The target is an SRPBCC domain-containing protein from Bacteroidota.

Target sequence: MSHSIYFNFIIKSDKFSVYKAVSEPGHLENWWPLKCSGIPRVGEQFNFNFTDKYDWYAEVTSCKQWDHIHYKMTKSDDDWNSTTFGFKLKEKDNGTCLNFFHTDWSELNNHFKHSSFCWAMLLNGLKSYLEKGEIIPFEKRS

Starting nanobody, numbered sequentially along the chain: QVQLQESGGGLVQPGGSLRLSCAASGTSLNSYNLGWYRQAPGKERELVASILPNGVTSYAESVEGRFTISRDNVKNTLYLQMNSLKPEDTAMYYCRDFLNDSWGQGTQVTVSS

A model of the two together, with the target as the first chain:
């Protein structure tokens, strides 16, 4: 049985900026990892670095510019490995709707529940970054 | 209340240039996500260019390399510099403030020989 985390919300920003913020390393570094590298193209590897202790990797399994990007974890915590997270965008009259998922969890364990809370905090930081230009310092993100 | 007023549209020959302006009142533009949209007859309105509060810009593929969005925080004005204009760029152009969900009234750009 697999489990998923879902969030759906509006960002008062254009779809180009939202897509770049979830797909380009320089933008990702403003709301999530401390350092990031990768190219948003199917089959490419991303590195998400959080400190010397947390150096994570994912493969882009699906993407279409301005529409969506999916990341499958290849090296991370044991229970994050082989999970997929991603973003689907839809342009709306009042901004860009962001559909977030993190699926393929094998258990509803404590780390799943903690990750759900952390994602909510991080996604709120993404919203603030895009709407207001606010960059939450790495140590305060989650 | 933010109010947006576009200007600088007009008739131009293919290969020509125009500079659109969007003057804002009621707030400072440097704190907002801003964009230019266009709508050609019979088509849906489309995003052309955007600029984030931190100055990062993005462009539609059809205009990248030809159009430049910029912001003058002293004059509180958003610009769209349009170079190498093509007949396909003919449209009503609108500026937009995403945070306040505000639009200008539009300025017509017509590219015709």

All structures and effects on binding described here are computed predictions, not laboratory measurements.

The first mutant changes the binder's tyrosine 59, a CDR2 residue that grazes target Phe16 and Trp66, to arginine. It scores level with the starting design, which remains the parent. Arg59 only brushes Phe16, suggesting that neither side chain contributes much.

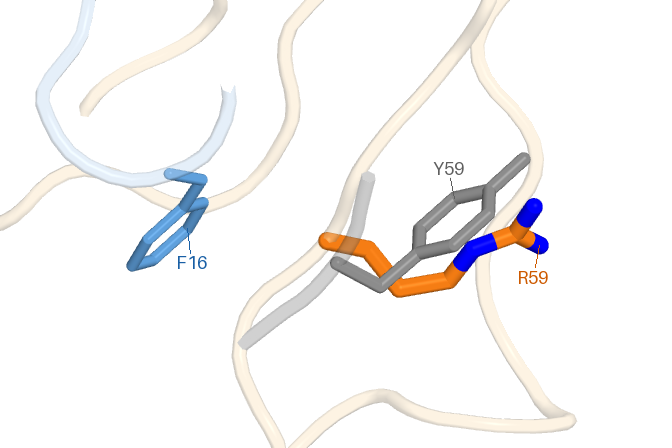
Tyrosine 59 to arginine beside target Phe16, with the old side chain gray, the new one orange and the target blue. These views use one predicted model apiece and draw its polar contacts as dashes; the text goes by what most predictions agree on, which may be fewer bonds.

The same lightly touching tyrosine 59 is next changed to lysine. The prediction is essentially unmoved. Lys59 keeps faint contact with target Phe16 and Trp66, and its charge finds no partner.

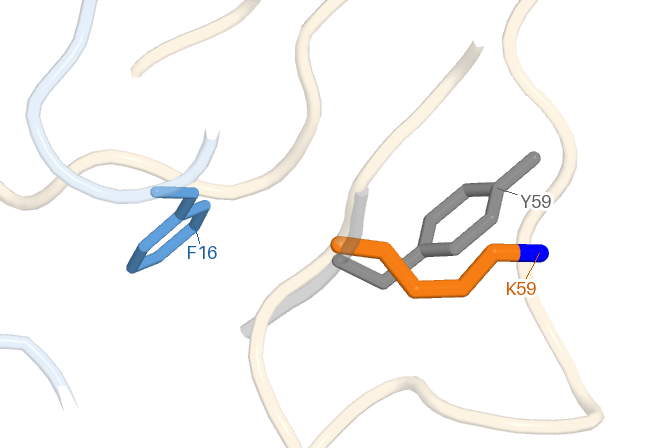
Tyrosine 59 to lysine, with target Phe16.

A double mutant changes serine 50 to lysine and serine 58 to glutamine. In the parent's CDR2, Ser50 hydrogen-bonds to target Asp14, while Ser58 rests on target Phe16 and hydrogen-bonds to Lys20. The predicted loss is large, and the binder can no longer be placed reliably. The longer side chains may crowd the interface, though their effects cannot be separated here.

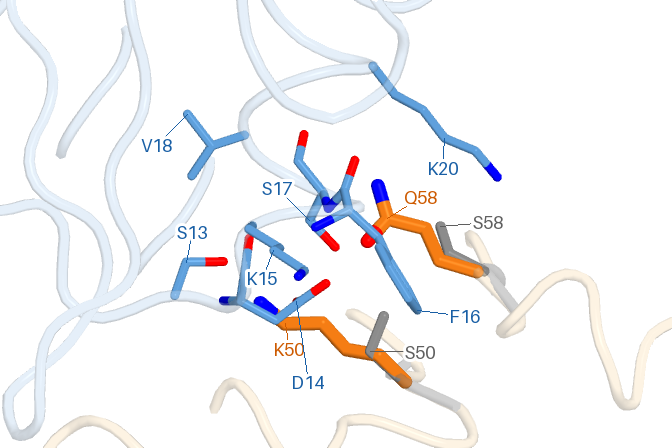
Serine 50 to lysine and serine 58 to glutamine, laid onto the parent's pose near target Asp14, Phe16 and Lys20.

Changing tyrosine 59 to alanine removes the ring that skims target Phe16 and Trp66. This is predicted to be harmless but brings no gain, so tyrosine stays. Ala59 makes the same marginal contacts, implying that the ring is dispensable.

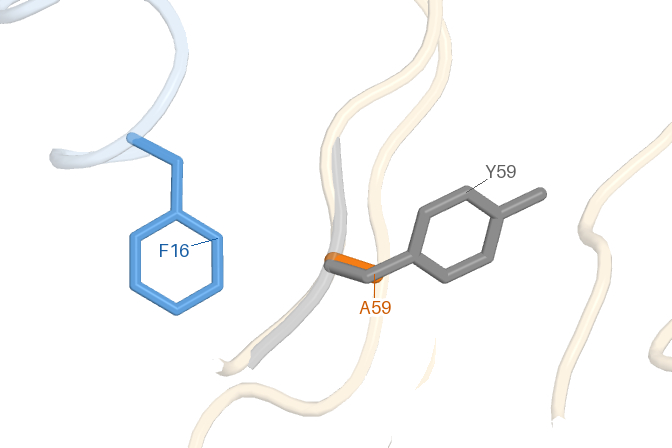
Tyrosine 59 to alanine, with target Phe16.

In CDR1, serine 31, which just reaches target Glu131, becomes tyrosine. The mutant scores below the parent. Tyr31 only grazes Glu131 and Lys132, and these contacts do not explain the loss.

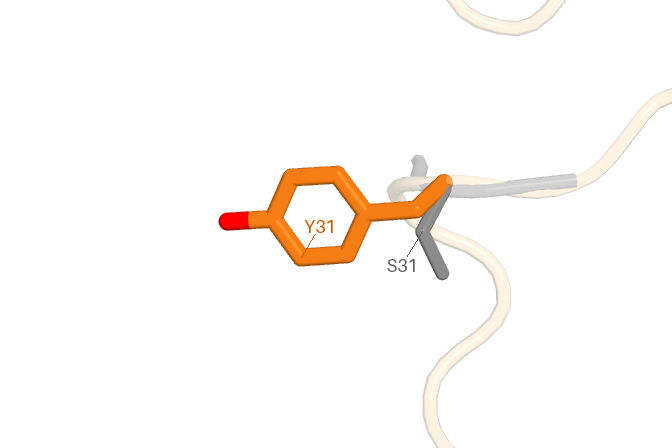
Serine 31 to tyrosine, with no target residue near enough to draw.

Leucine 99 in CDR3, in slight contact with target Lys12 and Glu131, is changed to histidine. This mutant comes out ahead in the prediction and becomes the parent. His99 merely brushes Lys12, but binder Asp101 now lies against target Asn94, so the benefit may come from a shift in the loop.

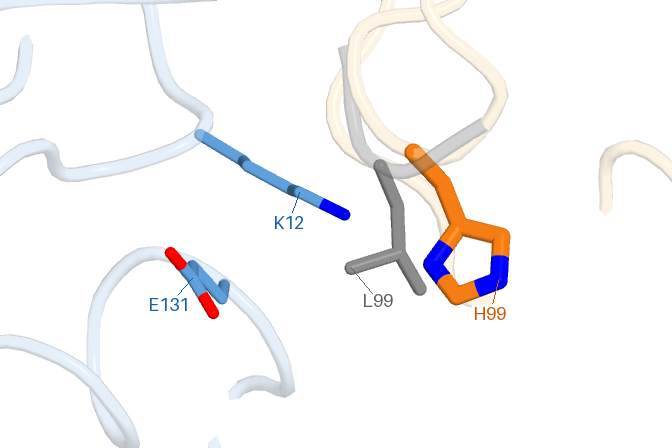
Leucine 99 to histidine, with target Lys12 and Glu131.

Threonine 57, which in this parent lightly touches target Lys20, becomes glycine. A weaker binder is expected. Gly57 still grazes Lys20 and binder Tyr37 gains packing against target Glu91, but binder Asn33 loses contacts with target Ser13 and Asp14, as does binder Leu52 with target Ser17. Glycine's flexibility may loosen CDR2 and its neighbours.

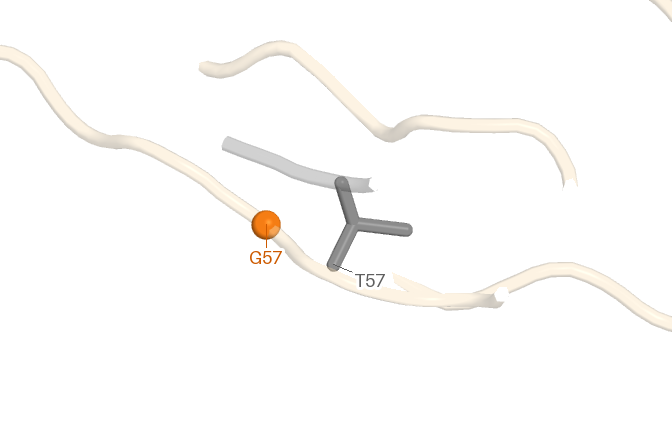
Threonine 57 to glycine, with no target residue close enough to show.

Asparagine 54, at the fringe of target Tyr129, is changed to threonine. Mutant and parent score alike, and the parent is kept. Thr54 settles against target Gly133, apparently too minor a contact to matter.

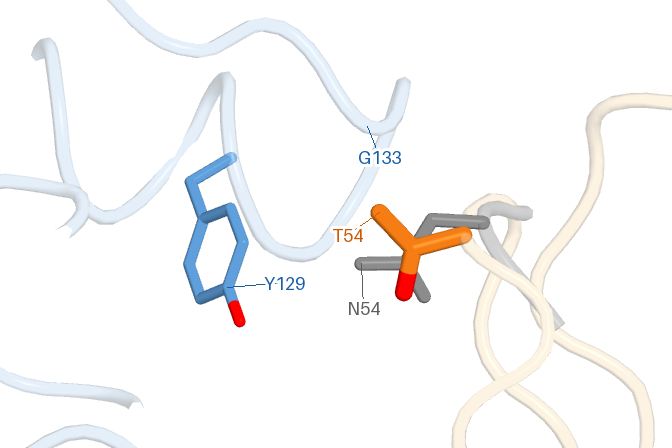
Asparagine 54 to threonine, with target Tyr129 and Gly133.

The next change, phenylalanine 98 to arginine, replaces a CDR3 ring that lies across target Lys12, Ser13 and Asp14. The mutant scores far below the parent, and no dependable binding arrangement emerges. A flat, nonpolar ring probably covers this loop in a way that a flexible, charged chain cannot, even with Asp14 nearby.

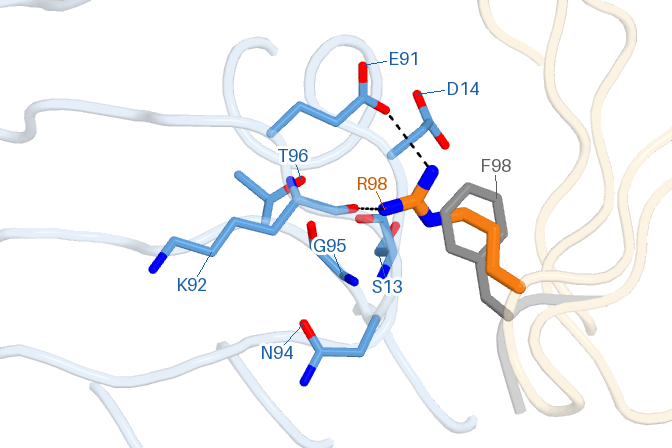
Phenylalanine 98 to arginine, with target residues including Ser13, Asp14, Glu91 and Asn94.

Two changes follow together: leucine 52 to isoleucine and aspartate 101 to asparagine. Leu52 sits against target Ser17 and Leu130, and Asp101 against target Asn94. The pair gives a predicted gain, and both are carried forward. Ile52 touches several target residues only lightly, Asn101 hydrogen-bonds to the backbone of target Asp93, and binder Val56 now meets target His27. Asparagine can donate a hydrogen bond where aspartate cannot, which may help, but neither change is tested alone.

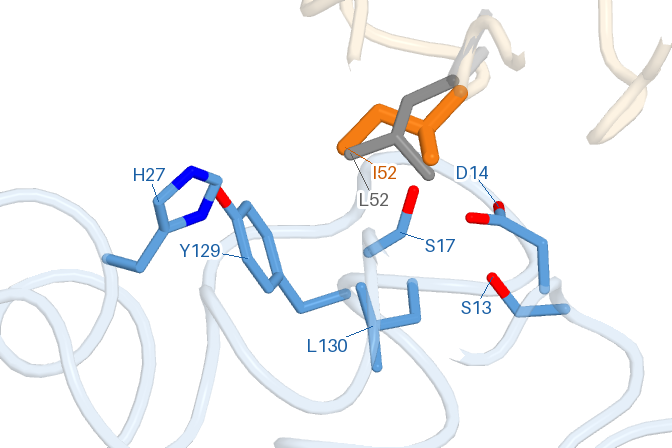
Leucine 52 to isoleucine, with target residues including Ser17, His27, Tyr129 and Leu130.

Serine 58, which contacts target Phe16 and hydrogen-bonds to Lys20, becomes phenylalanine. This is predicted to be very harmful. The ring packs against Phe16, Lys20 and Trp66, and CDR2 gains contacts with target Tyr129 and Gly133. However, the hydrogen bond to Lys20 is gone, as is that from binder Tyr37 to target Glu91, and binder Ser50 and Ala60 lose their packing. The added bulk seems to push the binder out of position.

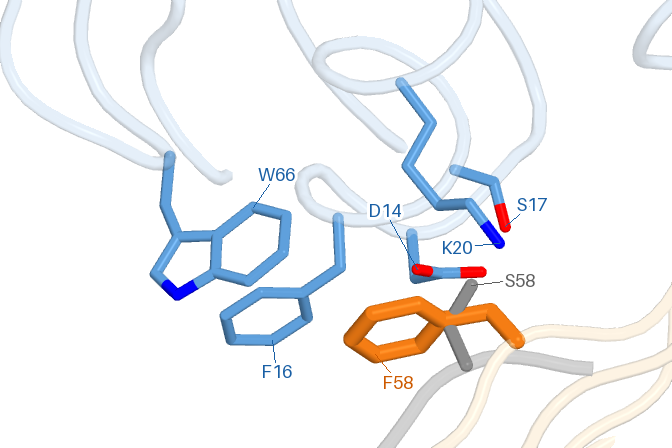
Serine 58 to phenylalanine, with target residues including Phe16, Lys20 and Trp66.

Proline 53, resting on target Lys132, is changed to valine. The mutant is expected to be a stronger binder and becomes the parent. Val53 keeps that contact, binder His99 gains a hydrogen bond to the backbone of target Glu131, and binder Tyr37 and Ile52 pack against target Glu91 and Ser17, respectively. Binder Ser50 gives up a hydrogen bond to Ser17. Removing proline's backbone constraint may let the interface settle better overall.

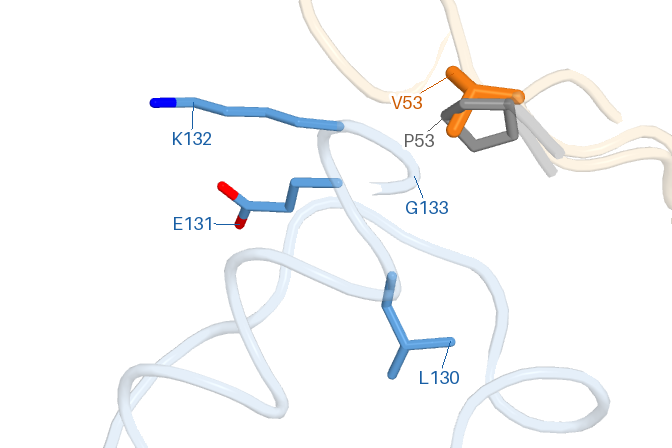
Proline 53 to valine, with target Leu130 through Gly133.

Serine 50, still hydrogen-bonded to target Asp14, is now changed to arginine. The mutant falls far behind in the prediction and has no well-defined place on the target. Although a positive charge might seem to suit Asp14, this result and the earlier lysine-containing mutant suggest that there is no room for a long side chain.

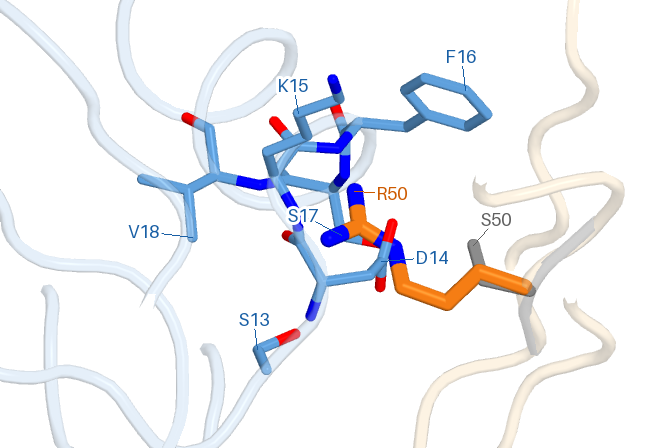
Serine 50 to arginine, laid onto the parent's pose near target Ser13 through Val18.

Another mutant pairs serine 58 to aspartate with histidine 99 to asparagine. Ser58 contacts target Phe16 and Lys20, and His99 bonds to the backbone of target Glu131. A large predicted loss results. Asp58 forms a salt bridge with Lys20 but sits near the like charge of target Asp14, Asn99 lacks the backbone bond, and binder Val56, Thr57 and Ala60 lose contacts. Repulsion, the missing bond or both could be responsible.

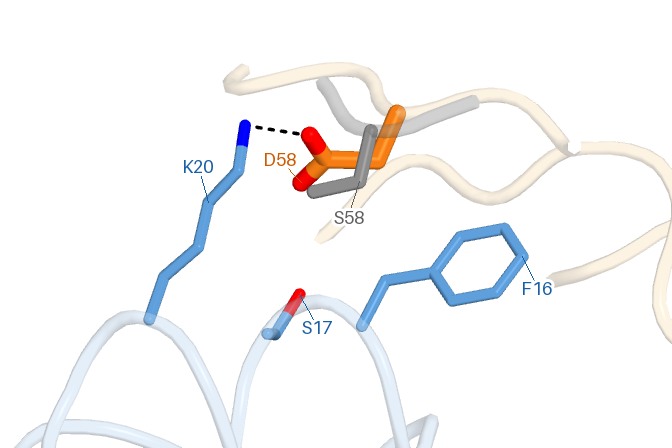
Serine 58 to aspartate, with target Phe16, Ser17 and Lys20.

Serine 58 to asparagine places a neutral amide at the same contact with target Phe16 and Lys20. It scores below the parent. Asn58 hydrogen-bonds to target Ser17 and Lys20, yet binder Thr57 loses its backbone bond to Lys20 and binder Val56 its packing against target His27. Even modest extra size here appears to displace neighbouring residues.

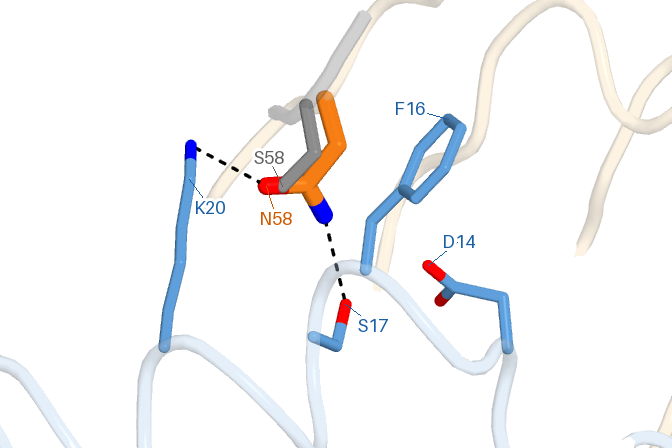
Serine 58 to asparagine, with target Asp14, Phe16, Ser17 and Lys20.

Asparagine 33 to isoleucine is combined with tyrosine 59 to phenylalanine. Asn33 in CDR1 hydrogen-bonds to target Ser13 and the backbones of Lys12 and Leu130, whereas Tyr59 only skims target Phe16 and Trp66. The mutant is expected to be a much weaker binder. Ile33 touches Ser13 without those bonds, and binder Ile52 and His99 lose contacts too. Phe59 sits much as tyrosine does, and that position tolerates other changes, so isoleucine is the likelier cause, though it is not isolated.

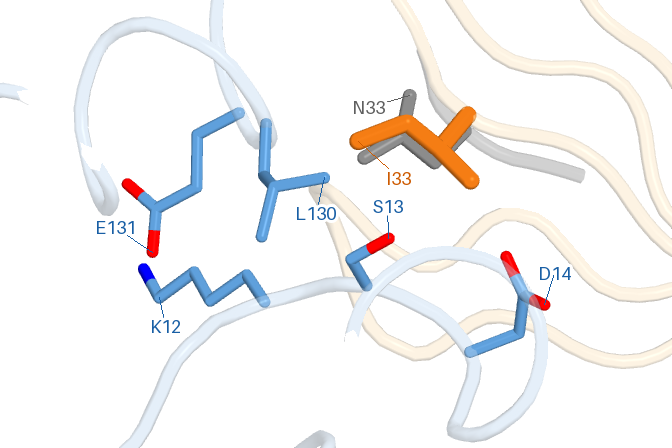
Asparagine 33 to isoleucine, with target residues including Lys12, Ser13 and Leu130.

Valine 56, lying against target His27, becomes isoleucine. The change is neutral in the prediction and is not kept. Ile56 makes the same contact, so its extra carbon seems to add nothing.

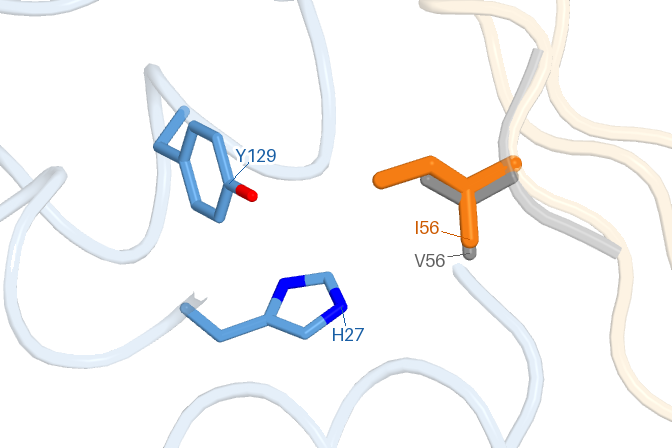
Valine 56 to isoleucine, with target His27 and Tyr129.

The best design carries leucine 52 to isoleucine, proline 53 to valine, leucine 99 to histidine and aspartate 101 to asparagine. It scores far above the starting nanobody, and its interface is predicted with confidence.

Final sequence: QVQLQESGGGLVQPGGSLRLSCAASGTSLNSYNLGWYRQAPGKERELVASIIVNGVTSYAESVEGRFTISRDNVKNTLYLQMNSLKPEDTAMYYCRDFHNNSWGQGTQVTVSS

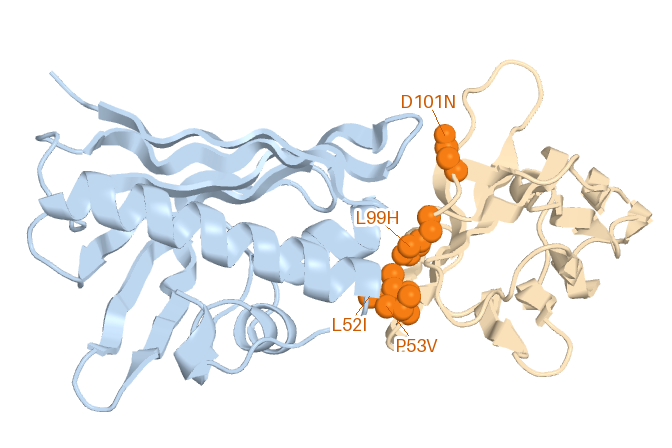
The final complex, with the target pale blue, the binder pale orange and the changed side chains as orange spheres.

The predictions favor a binder that fits closely against the target from Lys12 to Lys20. On the binder, this means an aromatic ring at 98, a hydrogen-bonding amide at 33, and small serines at 50 and 58 facing target Asp14 and Lys20. Threonine is preferred to glycine at 57. Binder Leu47 and Ala60 pack against target Phe16, while binder Tyr37 and Arg96 hydrogen-bond to target Glu91 and Asp93, though none of these four is varied.

Around this core, the predictions favor valine at 53 against target Lys132, histidine at 99 by target Glu131, and isoleucine at 52 together with asparagine at 101. Positions 54, 56 and 59 accept the replacements tried without benefit. The changes to avoid are larger side chains at 50 or 58, even those offering a complementary charge or more contacts, arginine at 98, tyrosine at 31 and, probably, a nonpolar residue at 33.